# Editing a helical minibinder against SdhE

A phenylalanine on a helix near the C-terminus of SdhE, an FAD assembly factor from Caulobacterales, offered a broad nonpolar surface to a binding partner. The starting design, an 81-residue minibinder, gathered side chains from two helices around its ring.

Target sequence: MTIDHDSRLRRLRFRAWHRGFREADLILGPFADNHAQTLTPEQLDRLEALLENPDREIYAWIVGQEATPEAFETDVLAMIRTFRFEAHAVRPIGDGA

Starting binder: SSDEEKARRTNNMYSRPFVRFIRRLLRRVEKDPDKKRYIGILKLAIRTANVFIAQKDVSPELKKQLREVKEKLEKALEEAQ

Computed backbone of the complex, before any changes:
């Protein structure tokens, strides 16, 4: 179990960093590095399901450019949005928007 | 259980910073005469607040704060539209 859990986390962090869409990588990668180890198994299930979607759609849901499907409007997505909001709270928000 | 307690801590860790961000957002919207530029972020904030409020593990005190800021978000959105 511990080996499976550690392997699961390593795979998830790799997937979060290597999506090939820079804007998503810069949110999902750091989120996974800093916070995936605090997630319950059920929250990891939801994160893994989210990561099965195309990068551009995930990014659009995080930043609110497109409506989020009900299936993915979850606590994990809310945590990712909050993580991004906090990163911007340290810097001036007007940059780029 | 321990998993339920971890979930509660995790949600509270994100819900408190979320409330702080919303208060800052609302002050910015109040001061800006161009309310329409905030419609998108206001809708996103309301959806996110609803997710946190629906969490079984978020404390009642924090849910009260979430509901209070959600009401203010809804009023700001109505005024911007």
């Amino acid at each position: 179990m511990t080996i499976d859990h550690d392997s699961r986390l390593r795979r998830l962090r790799f997937r979060a960093w290597h999506r090939g869409f820079r804007e998503a990588d810069l949110i999902l990668g750091p989120f996974a590095d800093n916070h995936a180890q605090t997630l319950t198994p059920e929250q990891l299930d939801r994160l893994e399901a989210l990561l099965e979607n195309p990068d551009r759609e995930i990014y659009a849901w995080i930043v609110g450019q497109e409506a989020t499907p009900e299936a993915f409007e979850t606590d994990v997505l809310a945590m990712i949005r909050t993580f991004r909001f906090e990163a911007h709270a340290v810097r001036p928000i007007g940059d780029g928007a | 259980s321990s998993d339920e307690e971890k979930a509660r801590r995790t949600n509270n860790m994100y819900s408190r910073p979320f409330v702080r961000f919303i208060r800052r957002l609302l002050r910015r919207v109040e001061k800006d005469p161009d309310k329409k530029r905030y419609i998108g972020i206001l809708k996103l904030a309301i959806r996110t607040a609803n997710v946190f409020i629906a969490q079984k593990d978020v404390s009642p005190e924090l849910k009260k704060q979430l509901r209070e800021v959600k009401e203010k978000l809804e009023k700001a959105l109505e005024e911007a539209q």

That ring, target F85, met binder F18 and F21 from helix 1, and I41 and L44 from helix 2. Helix 1 also reached target H35, M79 and T82, while helix 2 ran past target E73, A78 and R81. All structures and binding effects here were predicted, not measured, and may be mistaken. Each mutant was made from the best design so far and compared with it.

## Y14H and F21L

On helix 1, binder Y14 lay against target H35, M79 and T82 and hydrogen-bonded to H35, while F21 rested on target F85. The mutant ranked far worse than the start and had no reliable bound pose. Both replacements were smaller, so lost nonpolar coverage was a plausible cause, though neither could be blamed alone.

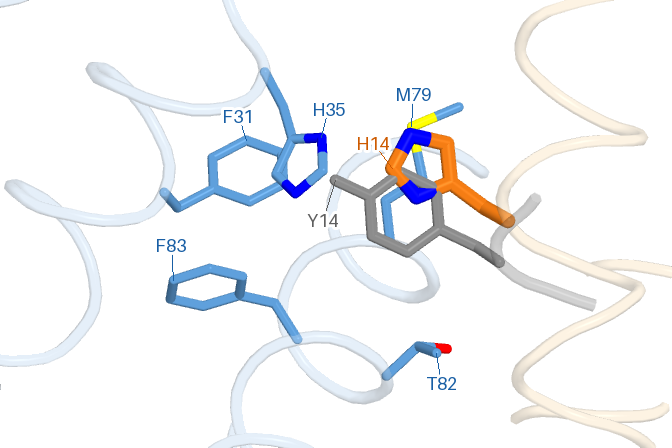
Y14H beside target F31, H35, M79, T82 and F83, with the old side chain gray, the new one orange and target residues blue. Dashes in these pictures mark polar contacts in a single prediction; the discussion ignores those that don't recur across predictions.

## R28K and R47F

Binder R28, on helix 1, touched target I93. R47, on helix 2, formed a salt bridge with target E73 and a hydrogen bond to the T68 backbone, close to the like charge of target R81. This pair scored far below the start, and its placement was uncertain. Lysine kept the charge at 28, so I suspected the phenylalanine, which could replace neither polar interaction.

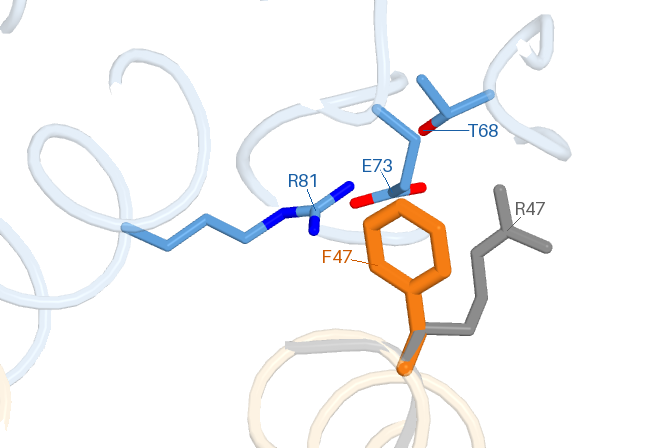
R47F laid onto the earlier pose, with target T68, E73 and R81.

## N11D and Y14L

Binder N11, on helix 1, only grazed target Q43, D75 and M79; a turn away, Y14 covered target H35, M79 and T82. The result was a far poorer predicted binder, without a dependable pose. Aspartate may have been repelled by target D75, and leucine may have filled the ring's space badly.

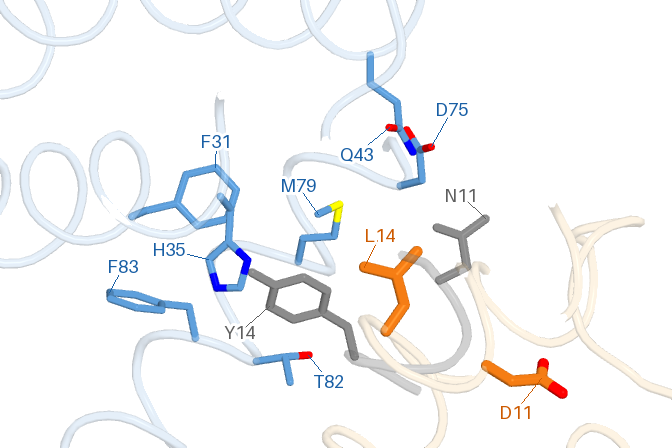
Y14L and N11D among target F31, H35, Q43, D75, M79 and T82.

## F21Y and V51W

Binder F21 leaned on target F85, and V51, on helix 2, sat against target E73, T74 and A78. The mutant ranked far lower than the start, and no convincing complex emerged. Tryptophan was probably too bulky for valine's place, although a hydroxyl buried at 21 could also have been costly.

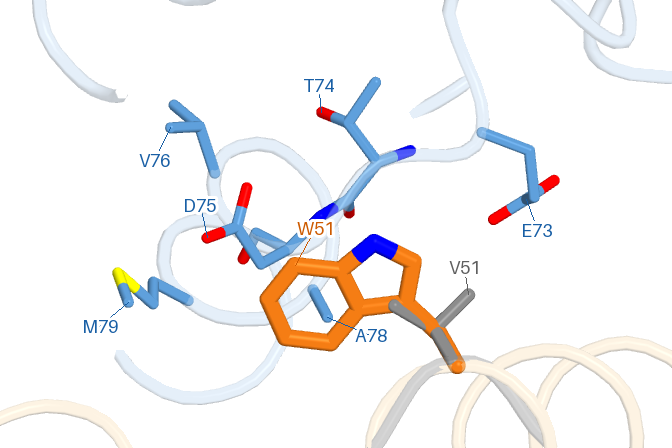
V51W superposed on the earlier pose, near target E73, T74, D75 and A78.

## R28L and F52H

Binder R28 contacted target I93, while F52, on helix 2, covered target A78. These edits scored far below the start and left the binding mode unresolved. Polar histidine seemed a poor partner for an alanine methyl group, but its effect was not separated from that of R28L.

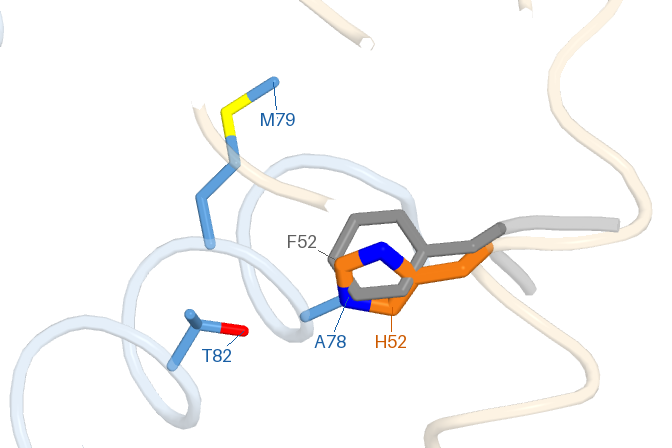
F52H laid onto the earlier pose, with target A78, M79 and T82.

## A7R and R37E

Binder A7, on helix 1, brushed target T40 and Q43; R37, on helix 2, had no consistent partner. The mutant ranked worse than the start. Neither new side chain held a contact with the target, so the contacts did not explain the decline.

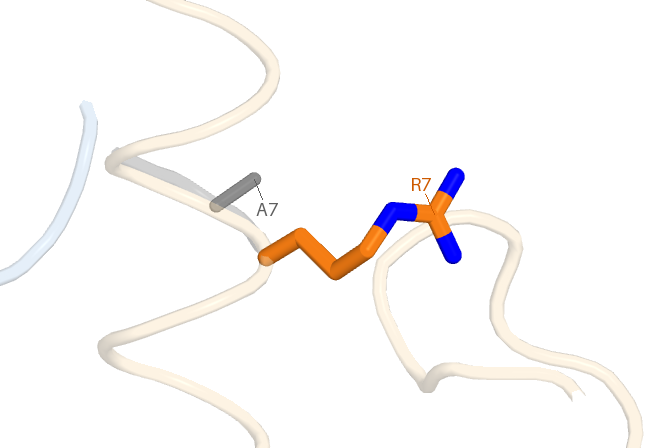
A7R with the old binder laid onto the new pose and no target residue near enough to draw.

## L44S and R47S

Binder L44 nestled among target V63, G64, R81 and F85, and R47 engaged target E73 and the T68 backbone. The double serine was a poorer predicted binder than the start. S44 hydrogen-bonded to target R81 and the I62 backbone, while S47 scarcely reached target E73 and R81. The new bonds apparently did not repay the loss of nonpolar burial and the salt bridge.

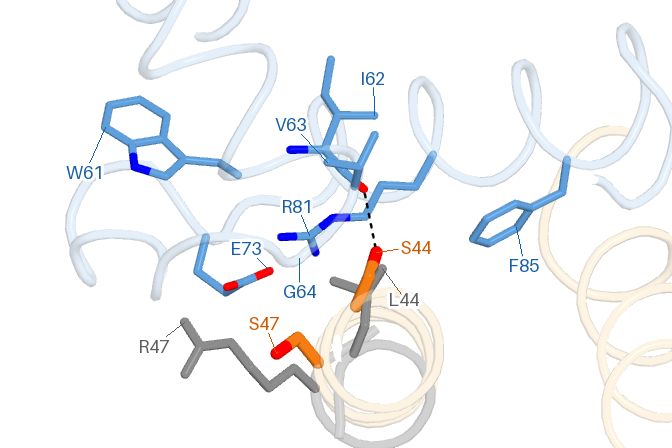
L44S and R47S with target I62, V63, G64, E73, R81 and F85.

## P17N and R24I

On helix 1, binder P17 rested against target E86, and R24 skimmed target A89. The mutant ranked about level with the start, which remained the best design so far. N17 lightly touched target T82, and I24 stayed marginal at A89. Elsewhere, binder K6 met target L39 and F21 met target E86, but binder D3 approached the like-charged target E42. Small gains and losses may have cancelled.

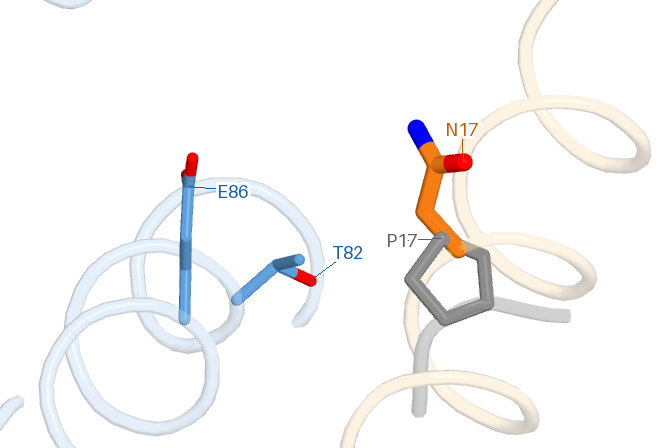
P17N beside target T82 and E86.

## Y14F and I22A

Binder Y14 hydrogen-bonded to target H35 and lay against H35, M79 and T82; I22, also on helix 1, made no lasting target contact. This mutant scored above the start, and both edits were carried forward. F14 lost the hydrogen bond but kept those neighbors and added target F31, while binder K6 gained contact with target L39. This largely nonpolar pocket seemed to suit a ring without a hydroxyl, though helix-favoring alanine at 22 may have contributed.

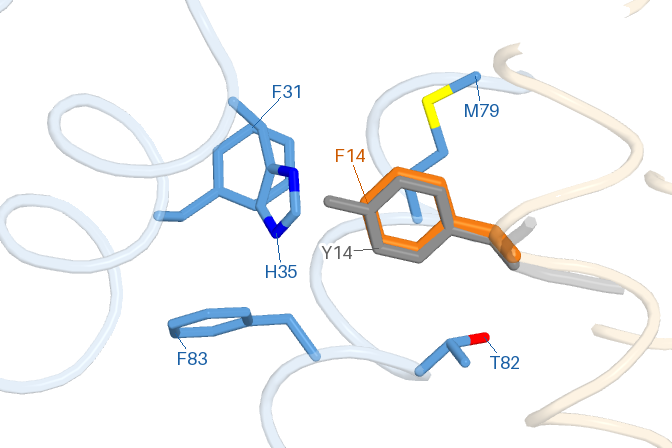
Y14F among target F31, H35, M79, T82 and F83.

## F18P and R37K

In the updated design, binder F18 lay on target F85, and R37 hydrogen-bonded to the backbone of target G94. The mutant ranked far worse than the best design so far and could not be placed reliably. A second proline directly after P17 probably distorted helix 1 as well as removing a ring; the lysine was a milder chemical change.

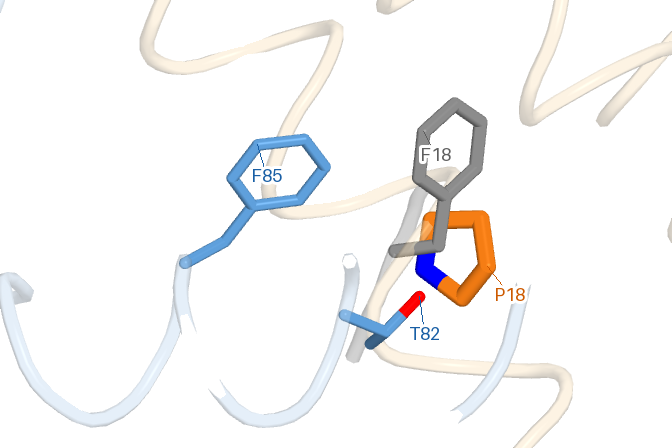
F18P superposed on the earlier pose, with target T82 and F85.

## A7E and F14V

Binder A7 just reached target T40 and Q43, while F14 sat among target F31, H35, M79 and T82. The pair scored far below the best design so far. V14 kept M79 and T82 but lost F31 and H35, and binder K6 let go of target L39. E7 settled against target T40 and Q43 and formed a salt bridge with R46, yet lay near the acidic E42 and D75. An underfilled pocket and charge repulsion could both have mattered.

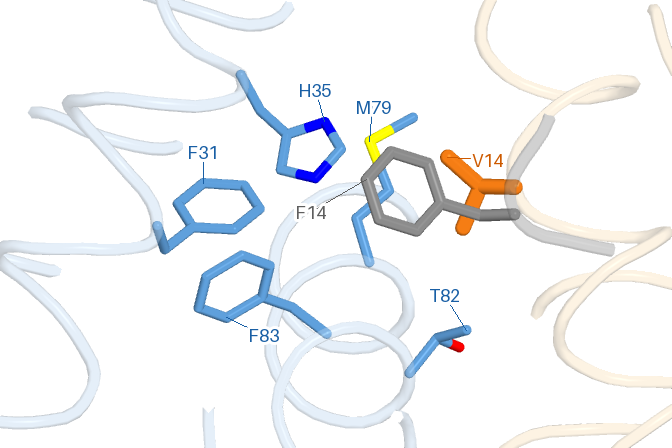
F14V with target F31, H35, M79, T82 and F83.

## L44Y and R47D

Binder L44 occupied the space between target V63, G64, R81 and F85, and R47 bonded to target E73 and the T68 backbone. This was a far poorer predicted binder, with no trustworthy pose. Tyrosine may have crowded the site, while aspartate likely turned attraction to E73 into repulsion.

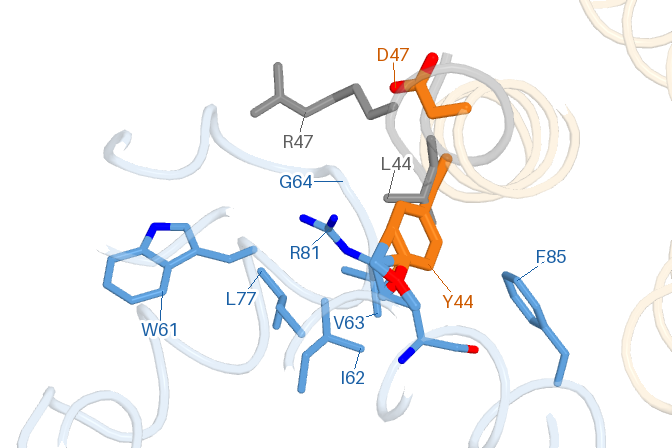
L44Y and R47D near target V63, G64, L77, R81 and F85.

## Y38S and T48F

On helix 2, binder Y38 lay over target G94; T48 touched target A78 and hydrogen-bonded to R81. The mutant ranked far lower, and its pose was undetermined. Phenylalanine could not make threonine's hydrogen bond and probably lacked room against the target helix, while serine offered much less surface at 38.

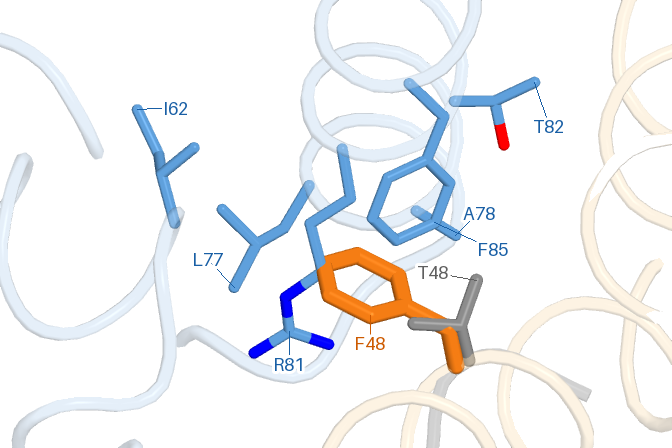
T48F laid onto the earlier pose, with target I62, L77, A78, R81, T82 and F85.

## L44Q and V51E

Binder L44 contacted target V63, G64, R81 and F85, while V51 met target E73, T74, D75 and A78. These edits scored far below the best design so far and gave no credible complex. Glutamate would have faced the target's acidic side chains, and glutamine would have put an amide where leucine had buried hydrocarbon. Either could have been responsible.

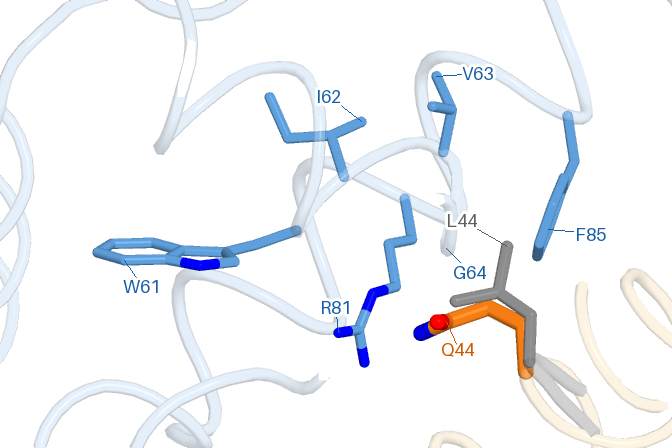
L44Q superposed on the earlier pose, among target V63, G64, R81 and F85.

## N11L and R28A

Binder N11 made only glancing contact with target Q43, D75 and M79, and R28 now hydrogen-bonded to the backbone of target I93. The mutant ranked higher and became the best design so far. L11 settled onto target M79, whereas A28 had no persistent partner. Extra nonpolar cover for the methionine was the likeliest benefit, although both new residues also favor helices and neither was tested alone.

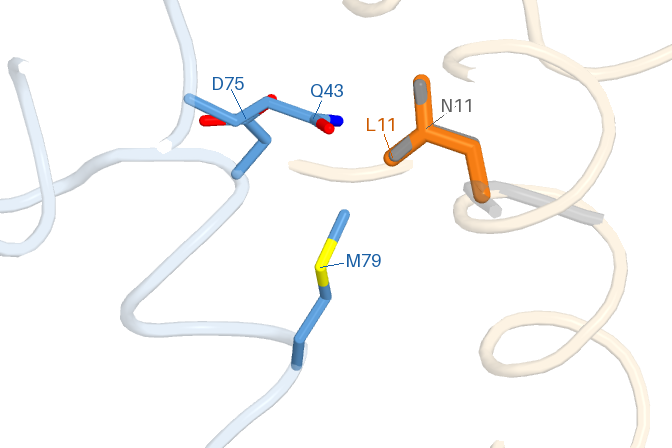
N11L beside target Q43, D75 and M79.

## P17A and L25R

On helix 1, binder P17 touched target T82 and E86, and L25 rested on target I93. The mutant scored about the same as the best design so far and was not kept. A17 retained E86, but R25 found no regular contact. Binder T10 gained a hydrogen bond to target T38, while K6 lost its hold on target Q37 and L39. Any benefit from removing proline may have been offset by these losses.

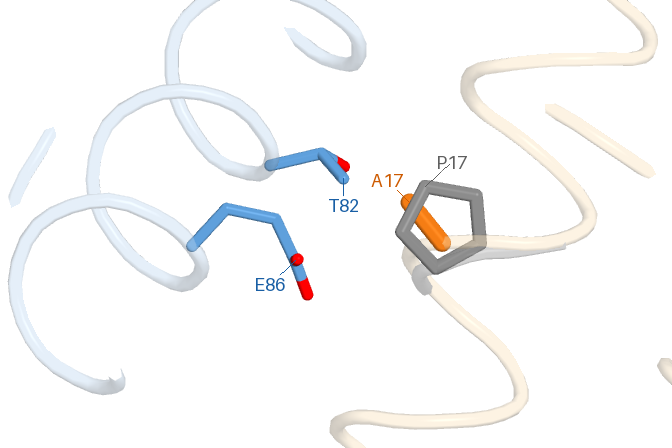
P17A with target T82 and E86.

## P17G and F18L

Binder P17 still lay against target T82 and E86, with F18 on target F85. This mutant was a better predicted binder, and both edits were kept. G17 hardly reached T82 and E86, while L18 maintained contact with F85. New packing appeared between binder A28 and target I93, T48 and target R81, and F52 and target M79, although binder K6 lost its hydrogen bond to the target Q37 backbone. Smaller side chains may have let both helices seat more closely.

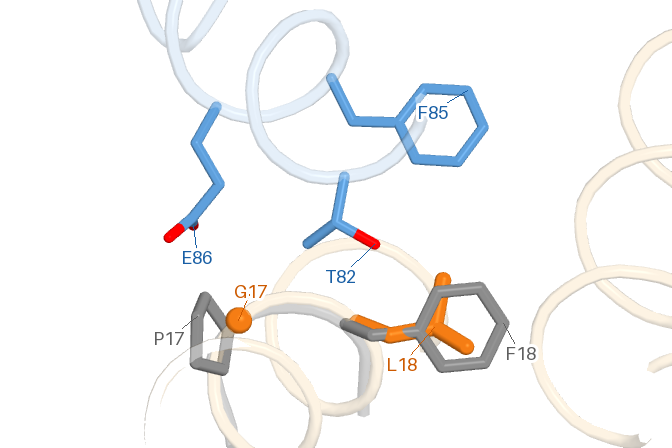
F18L and P17G beside target T82, F85 and E86.

## What SdhE wants from a binder

The best design overall carried N11L, Y14F, P17G, F18L, I22A and R28A. It ranked far better than the start, with a confidently predicted interface.

Final binder: SSDEEKARRTLNMFSRGLVRFARRLLRAVEKDPDKKRYIGILKLAIRTANVFIAQKDVSPELKKQLREVKEKLEKALEEAQ

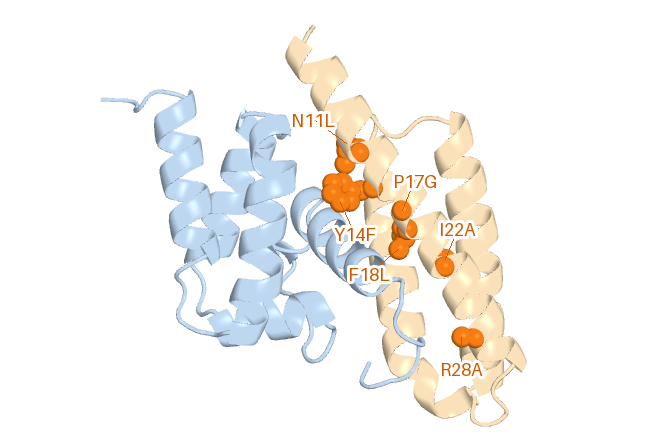
The final complex, with the target pale blue, the binder pale orange and side chains differing from the start as orange spheres.

The predictions favored a nonpolar binder face running from target M79 past F85 to I93. At one end, they preferred leucine at binder position 11 and phenylalanine at 14, the ring ending up among target F31, H35, M79, T82 and F83. Binder L18, F21, I41 and L44 surrounded target F85, and position 18 did not need to be aromatic. Compact T48 and V51, with F52, covered target A78, while binder L25, A28 and Y38 met target I93. Around the rim, binder R20, R47 and R37 formed salt bridges with target E86, E73 and D95, respectively.

Because edits came in pairs, each single-position preference remained an inference. With that caution, the predictions favored avoiding smaller side chains at 14, proline at 18, polar replacements at 44 or 52, large rings at 48 or 51, loss of arginine at 47, and acidic residues facing target E73 and D75.